Reshaping a minibinder for a bacterial DUF2384 protein

The target is a bacterial DUF2384 domain-containing protein, possibly a single domain of it, and the starting design is a helical minibinder of 90 residues.

Target sequence: MAPMSRIDLVKHGVPPEALGLLAADMGITREQLYVTLGVPRATMERKVRQHRRLNQDESERVVGVARLVGQVEQMVRDSGDPDGFDAARWTASWLQRSLPALGGARPGELMDTAEGREIVSGLVAQMQSGAYA

Starting design: MARRRRSVVDEFIELILEGLPPEYRREWEEYRREHERPAETEEEALEQELRLFVEFLKEQGLVEPDEPASQALFRWYLEAAEALAERERR

Here is the predicted structure of the unmutated complex.
Amino acid sequence: MAPMSRIDLVKHGVPPEALGLLAADMGITREQLYVTLGVPRATMERKVRQHRRLNQDESERVVGVARLVGQVEQMVRDSGDPDGFDAARWTASWLQRSLPALGGARPGELMDTAEGREIVSGLVAQMQSGAYA
Amino acid sequence: MARRRRSVVDEFIELILEGLPPEYRREWEEYRREHERPAETEEEALEQELRLFVEFLKEQGLVEPDEPASQALFRWYLEAAEALAERERR
């Protein structure tokens, strides 16, 4: 899939209700998700009250977290029977774990930038392949 | 059918429907009418609309039954947004 155009994401930004659905699937509050996304609570809650869509940067951050959840879901499907496994809830918990591979940092701390999201995605991929990190 | 303003949720769903055969729009309208329940607030109504749309996609075989709702929405959103980007480059 080709990279998403910055212009098109702004025109068709994510509604706050879709962010809420992601948070619900992950078993966390919208406020907890805002921290992971690195977005200001006051700005986001204003958009919730006004029913206004997220801007491009905000939308890309939400999509990035959603893609990570999807990556975990696919990993479990590829490795065995996923019955009863909740990839979204697992991802939320895992993002808060201190990891030696990150010098003790939590993966969630890296999710606020595109580069950080790529690093975290790589960590998940290493878990699936069995490759030593 | 009362006239109402399009919400950002309506626009989001419409974007996805534009990437689907036109009969899905009619089927979605019927599905929503049959399953929509009264909501106490506008926020609740919009969240219900999104959840119903995900269930509709599952009913149509466009989403795996056990796929998280947010995953389904964001995958189709990206597909639709990418299609629009391709048209604009022409």

Nothing here is measured in a lab: every structure and every outcome comes from computational prediction.

The binder rests on the target through three helices. Helix 1 lays Val8, Val9 and Phe12 around target Pro15, while its Glu11 pairs with target Arg53. Helix 3 sets Leu46 and Leu50 against target Glu17. In helix 4, Ser70 and Gln71 form hydrogen bonds, and Phe74, Tyr77 and Leu78 cover a nonpolar patch around target Val14 and Val63. Each variant makes two binder substitutions in the running best, and they carry forward only if it improves.

1. E43D shortens a glutamate that forms a salt bridge with target Arg30, and V54L enlarges a residue with no stable contact. Once this variant is adopted, the binder is predicted to bind far more loosely. Asp43 only grazes target His51 and Leu54 target Leu21, while binder Val8, Val9 and Leu50 each lose packing. The damage may therefore reach well beyond the broken salt bridge.

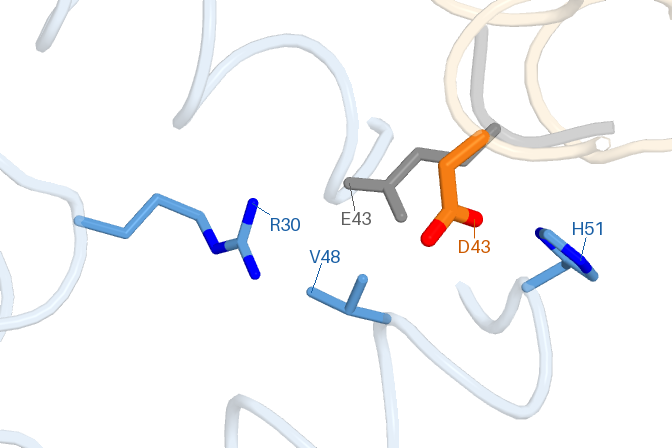
E43D, with the old side chain in gray, the new one in orange, and target Arg30, Val48 and His51 in blue. Here and below, any dashes link polar atoms that lie close in one sampled model; some don't hold up in repeat predictions, and the text doesn't count them.

2. E47R reverses a charge at the edge of target Glu17, and L78V trims a leucine resting on target Val63. Modeling suggests that the binder loses much of its affinity. No reliable pose emerges, so contacts cannot explain why.

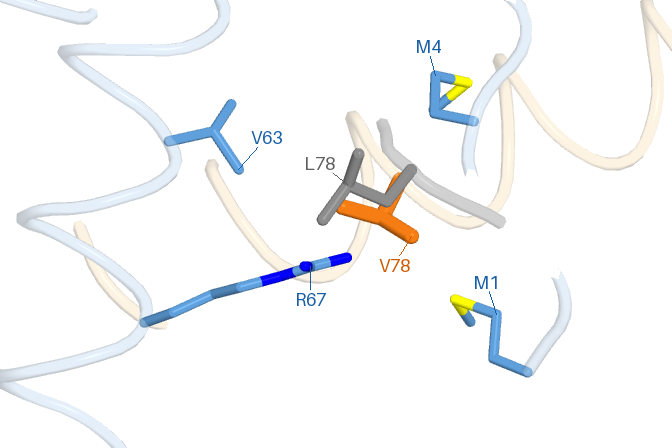
L78V near target Val63 and Arg67, with the variant laid onto the earlier design's pose.

3. Y77D replaces a ring touching target Leu9, Val14 and Val63, while L78P replaces its neighbor on target Val63. With both introduced, the binder is predicted to be neither tighter nor weaker. The pose shifts, Pro78 has no lasting contact, and Asp77 forms a salt bridge with target Arg6. The new arrangement may offset the lost packing.

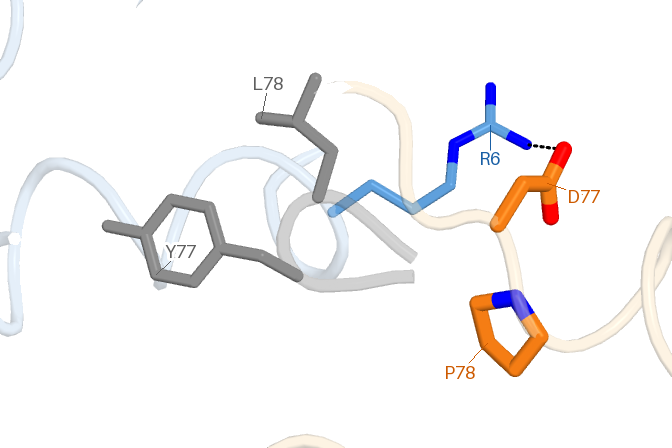
Y77D and L78P with target Arg6, the old binder laid onto the new pose.

4. F74Y adds a hydroxyl to a ring nestled among target Val14, Ala18, Val62, Val63 and Ala66, and L78M changes the leucine on target Val63. This variant is expected to bind far more loosely. Tyr74 keeps only Val63 of that target pocket and hydrogen-bonds to target Arg67, while Met78 meets target Arg6. The nonpolar pocket probably offers the hydroxyl no partner, though Met78 may share the blame.

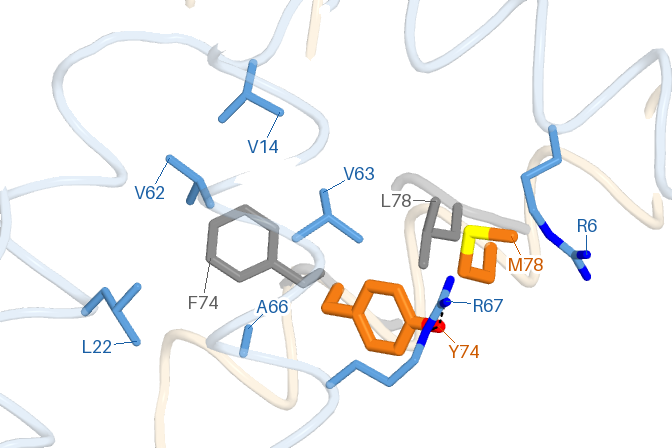
F74Y and L78M with target Arg6, Val14, Val63 and Arg67.

5. V8P alters a residue lying against target Pro15, His51, Arg52 and Arg53, and Q48R one with no consistent contact. Modeling suggests that the binder gains affinity, and both substitutions enter the running best. Pro8 keeps the same partners, Arg48 stays off the interface, and binder Glu47 gains a salt bridge to target Arg30. Proline's rigid ring may seat helix 1 better, but its effect is not isolated.

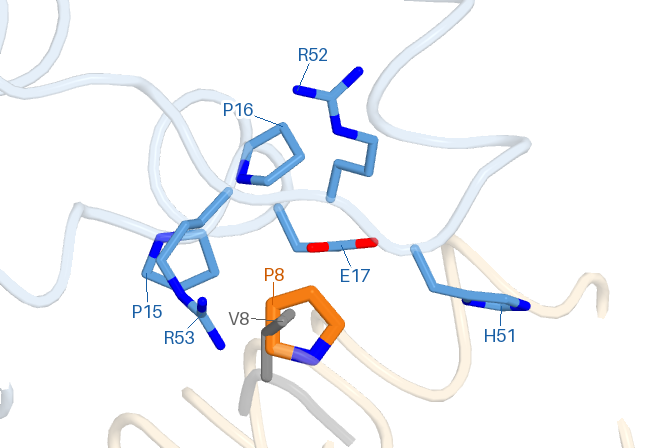
V8P among target Pro15, His51, Arg52 and Arg53.

6. L46F enlarges a leucine on target Glu17, and E88I replaces a glutamate skimming target Met4. Once they are introduced, the modeled binder becomes neither tighter nor weaker. Phe46 adds target His51, but binder Glu42 loses its hydrogen bond to that histidine, perhaps an even trade. Ile88 makes no regular contact.

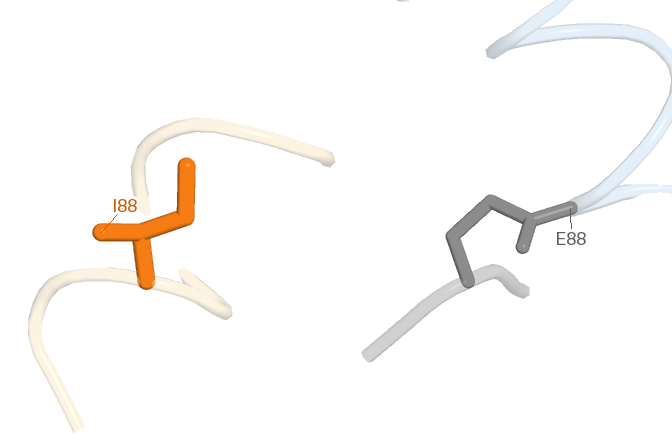
E88I, with the old binder laid onto the new pose and no target residue near enough to draw.

7. A69D charges a residue lightly touching target Leu21 and Asp25, and L78V again shortens the leucine on target Val63. With this variant, the binder is predicted to bind more tightly, and both substitutions stay. Asp69 merely brushes target Asp25, and Val78 target Val63 and Arg67, but binder Phe74 regains target Ala18 and Val63. The benefit may be indirect, since aspartate often stabilizes the start of a helix. Valine is evidently tolerable here, casting suspicion on E47R in variant 2.

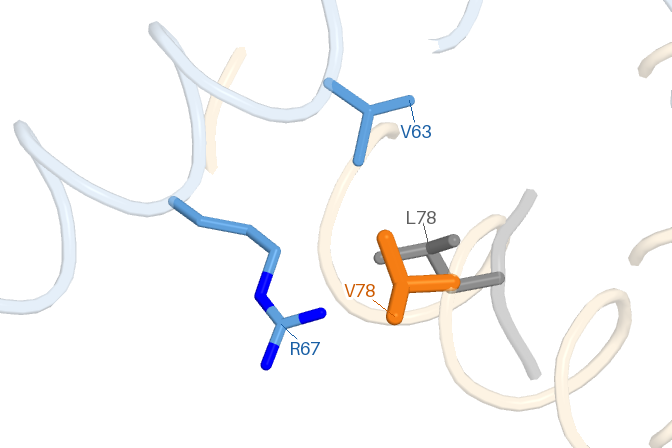
L78V beside target Val63 and Arg67.

8. F12L and L15F swap the side chains resting on target Pro15 and His12, respectively. Modeling suggests a large loss of affinity. Each new residue keeps its predecessor's partner, so the contacts offer no clear explanation, though shape may matter.

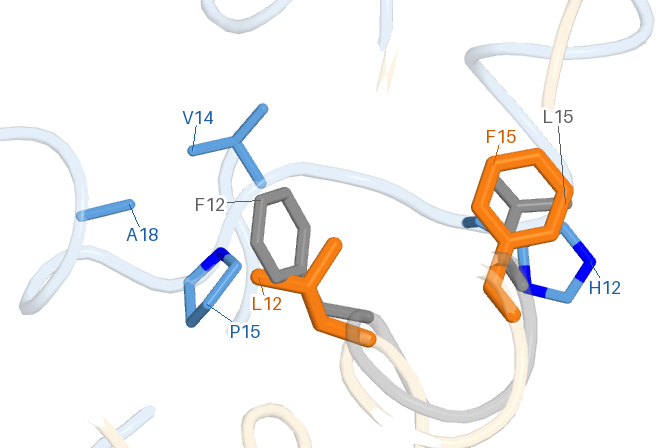
F12L and L15F with target His12, Val14, Pro15 and Ala18.

9. E42K and E47Q replace glutamates lying against target His51 and Leu21, respectively. Once they are introduced, predicted binding is neither tighter nor weaker. Lys42 still meets target His51, and Gln47 just reaches target Glu17. Neither negative charge seems essential.

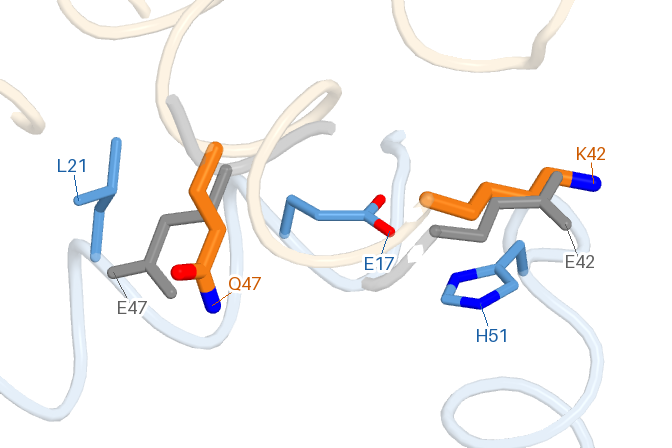
E42K and E47Q with target Glu17, Leu21 and His51.

10. L46Q replaces a leucine on target Glu17 and His51, and Y77F removes a hydroxyl from a residue that now hydrogen-bonds to the backbone of target His12. This variant is expected to bind more loosely. Phe77 keeps its packing but lacks that bond, and Gln46 loses target His51. Either loss could matter, although variant 3 manages without Tyr77 in a different pose.

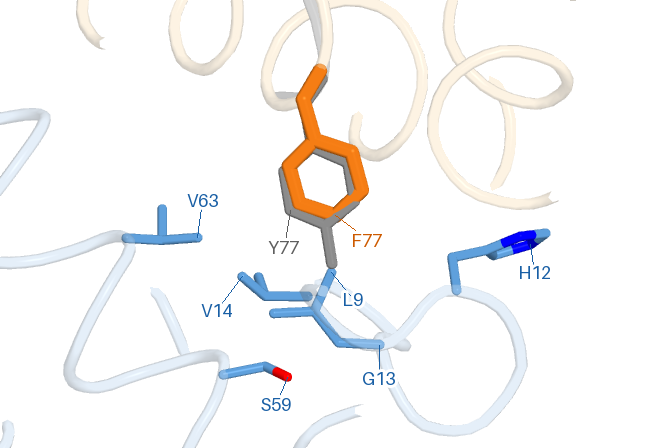
Y77F with target Leu9, His12, Val14 and Val63.

11. L15Q puts a polar group in place of the leucine on target His12, and F74W enlarges the ring in the target's nonpolar pocket. In the model, the binder loses a great deal of affinity and has no dependable pose. Tryptophan may be too bulky for the pocket, though Gln15 could also contribute.

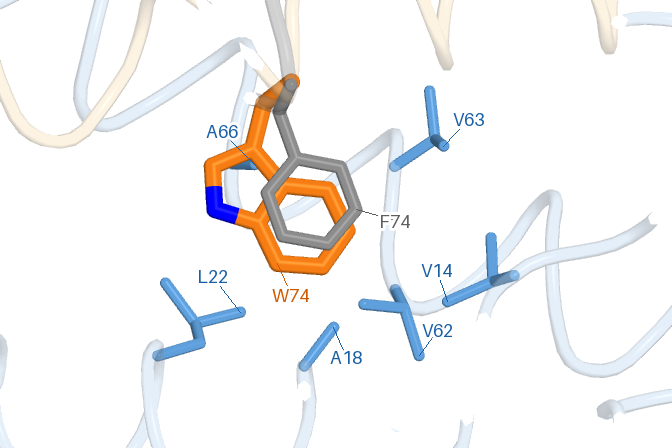
F74W with target Val14, Ala18, Val62, Val63 and Ala66.

12. P68S changes a loop proline in slight contact with target Asp25 and Glu73, and A81L enlarges an alanine on target Ile7. Once they are introduced, the design becomes a tighter binder by prediction, and both carry forward. Ser68 hydrogen-bonds to target Glu73 through backbone and side chain, and binder Glu64 and Pro65 engage target Arg77. Leu81 only grazes target Leu9 and His12. The loop's new bonds are a plausible cause, but neither substitution is tested alone.

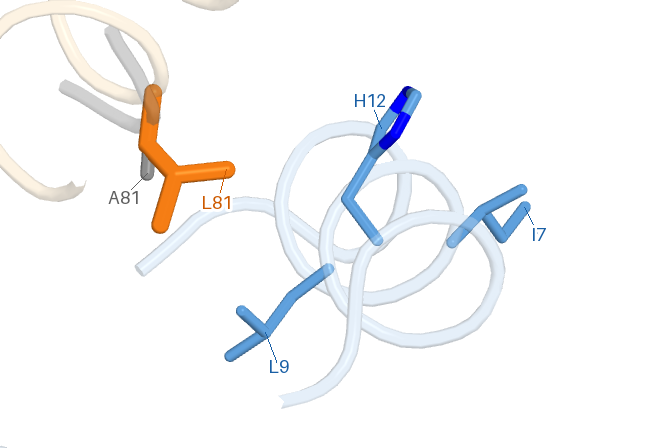
A81L near target Ile7, Leu9 and His12.

13. S68N replaces the serine bonded to target Glu73, and L81Y the leucine near target Leu9 and His12. With this variant adopted, the binder is predicted to bind more loosely. The pose shifts, putting Asn68 against target Asp25 and Tyr81 against target Val10 and Glu60. These contacts apparently fail to repay the loop's lost bonds to target Glu73 and Arg77.

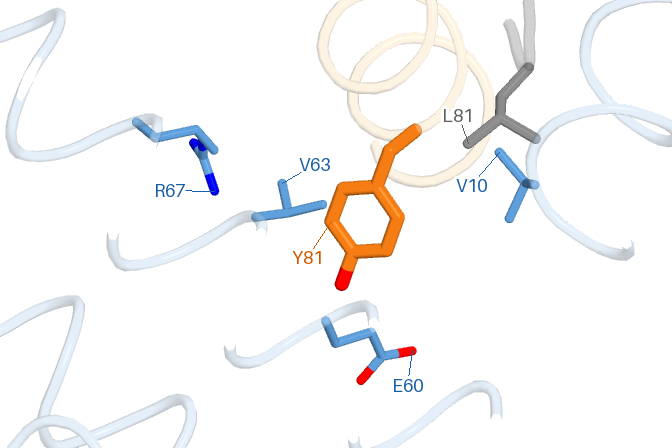
L81Y with target Val10, Glu60, Val63 and Arg67, the old binder laid onto the new pose.

14. F74V shrinks the residue in the nonpolar pocket, and E88H removes a negative charge close to target Asp8. Modeling suggests that affinity falls sharply. Val74 reaches only target Val63 and Ala66, and His88 scarcely meets target Asp8. An underfilled pocket probably outweighs any relief from repulsion.

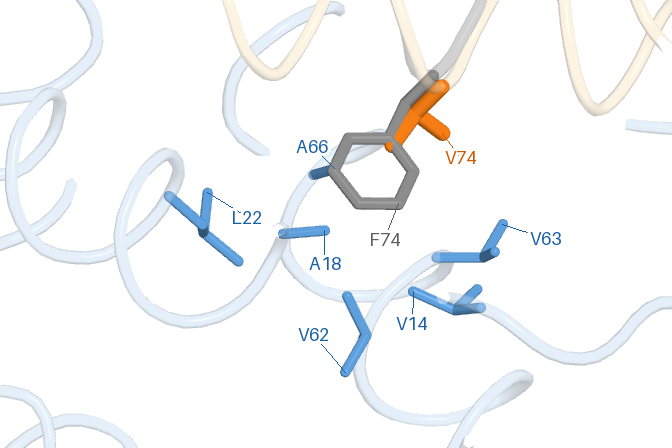
F74V with target Val14, Ala18, Val62, Val63 and Ala66.

15. V9H replaces a valine on target Pro15 and Glu17, and L50Y a leucine on target Glu17 and Ala18. With both introduced, the design is predicted to become a far weaker binder. Its pose is too uncertain to read, but two larger, more polar rings may crowd the same stretch of target.

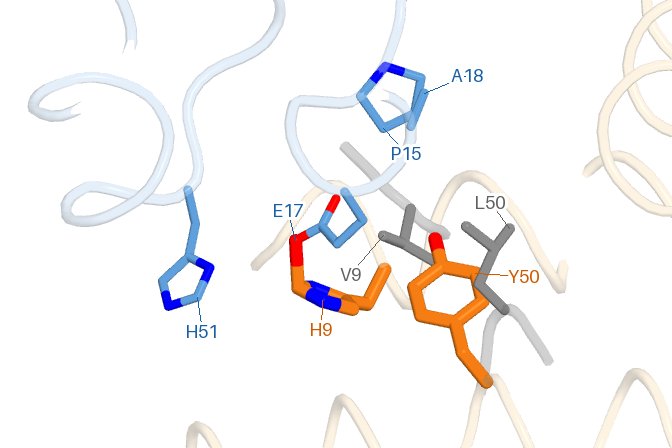
V9H and L50Y with target Pro15, Glu17, Ala18 and His51.

16. D69N neutralizes an aspartate now resting on target Leu21, and F74V again takes the ring out of the pocket. This variant is expected to bind far more loosely. Asn69 makes a backbone hydrogen bond to target Asp25, while Val74 again loses target Val14, Ala18 and Val62. The same result beside two different substitutions points to F74V as the likely cause.

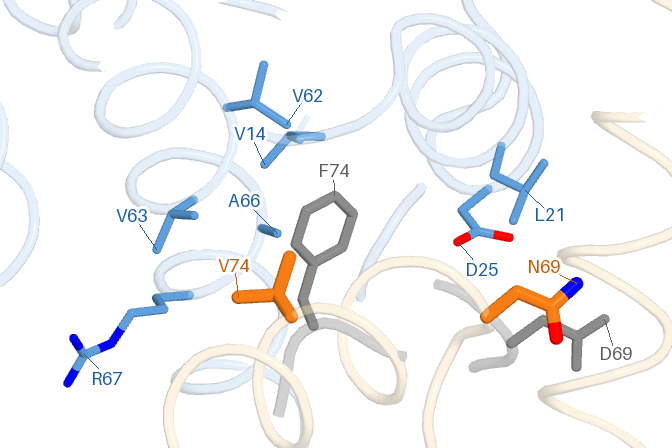
F74V and D69N with target Val14, Leu21, Asp25, Val63 and Ala66.

The best design overall is variant 12, which carries V8P, Q48R, P68S, A69D, L78V and A81L and is predicted to bind far better than the start.

Final design: MARRRRSPVDEFIELILEGLPPEYRREWEEYRREHERPAETEEEALERELRLFVEFLKEQGLVEPDESDSQALFRWYVEALEALAERERR

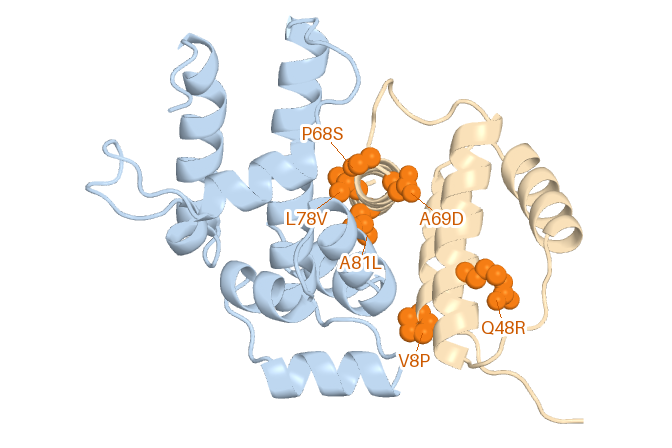
The final complex, with the target in pale blue, the binder in pale orange, and side chains that differ from the start as orange spheres.

The predictions favor phenylalanine at binder position 74, filling the pocket of target Val14, Ala18, Val62, Val63 and Ala66. Every variant with a smaller, larger or more polar residue there fares far worse. They also favor a closely fitted nonpolar face along the target from His12 to Ala18, supplied by binder Pro8, Val9, Phe12, Leu15, Leu50 and a leucine or phenylalanine at 46.

Around that core, the favored design makes polar contacts from binder to target: Glu11 to Arg53, Ser68 to Glu73, Ser70 to Asp25, Gln71 to the backbone of Ala66 and Gly70, and Tyr77 to the backbone of His12. Binder positions 42, 78 and 88 appear more forgiving. Because substitutions come in pairs, individual blame is uncertain, but the predictions argue against replacing Phe74, swapping Phe12 and Leu15, placing bulky polar rings at 9 and 50, putting arginine at 47, or combining E43D with V54L.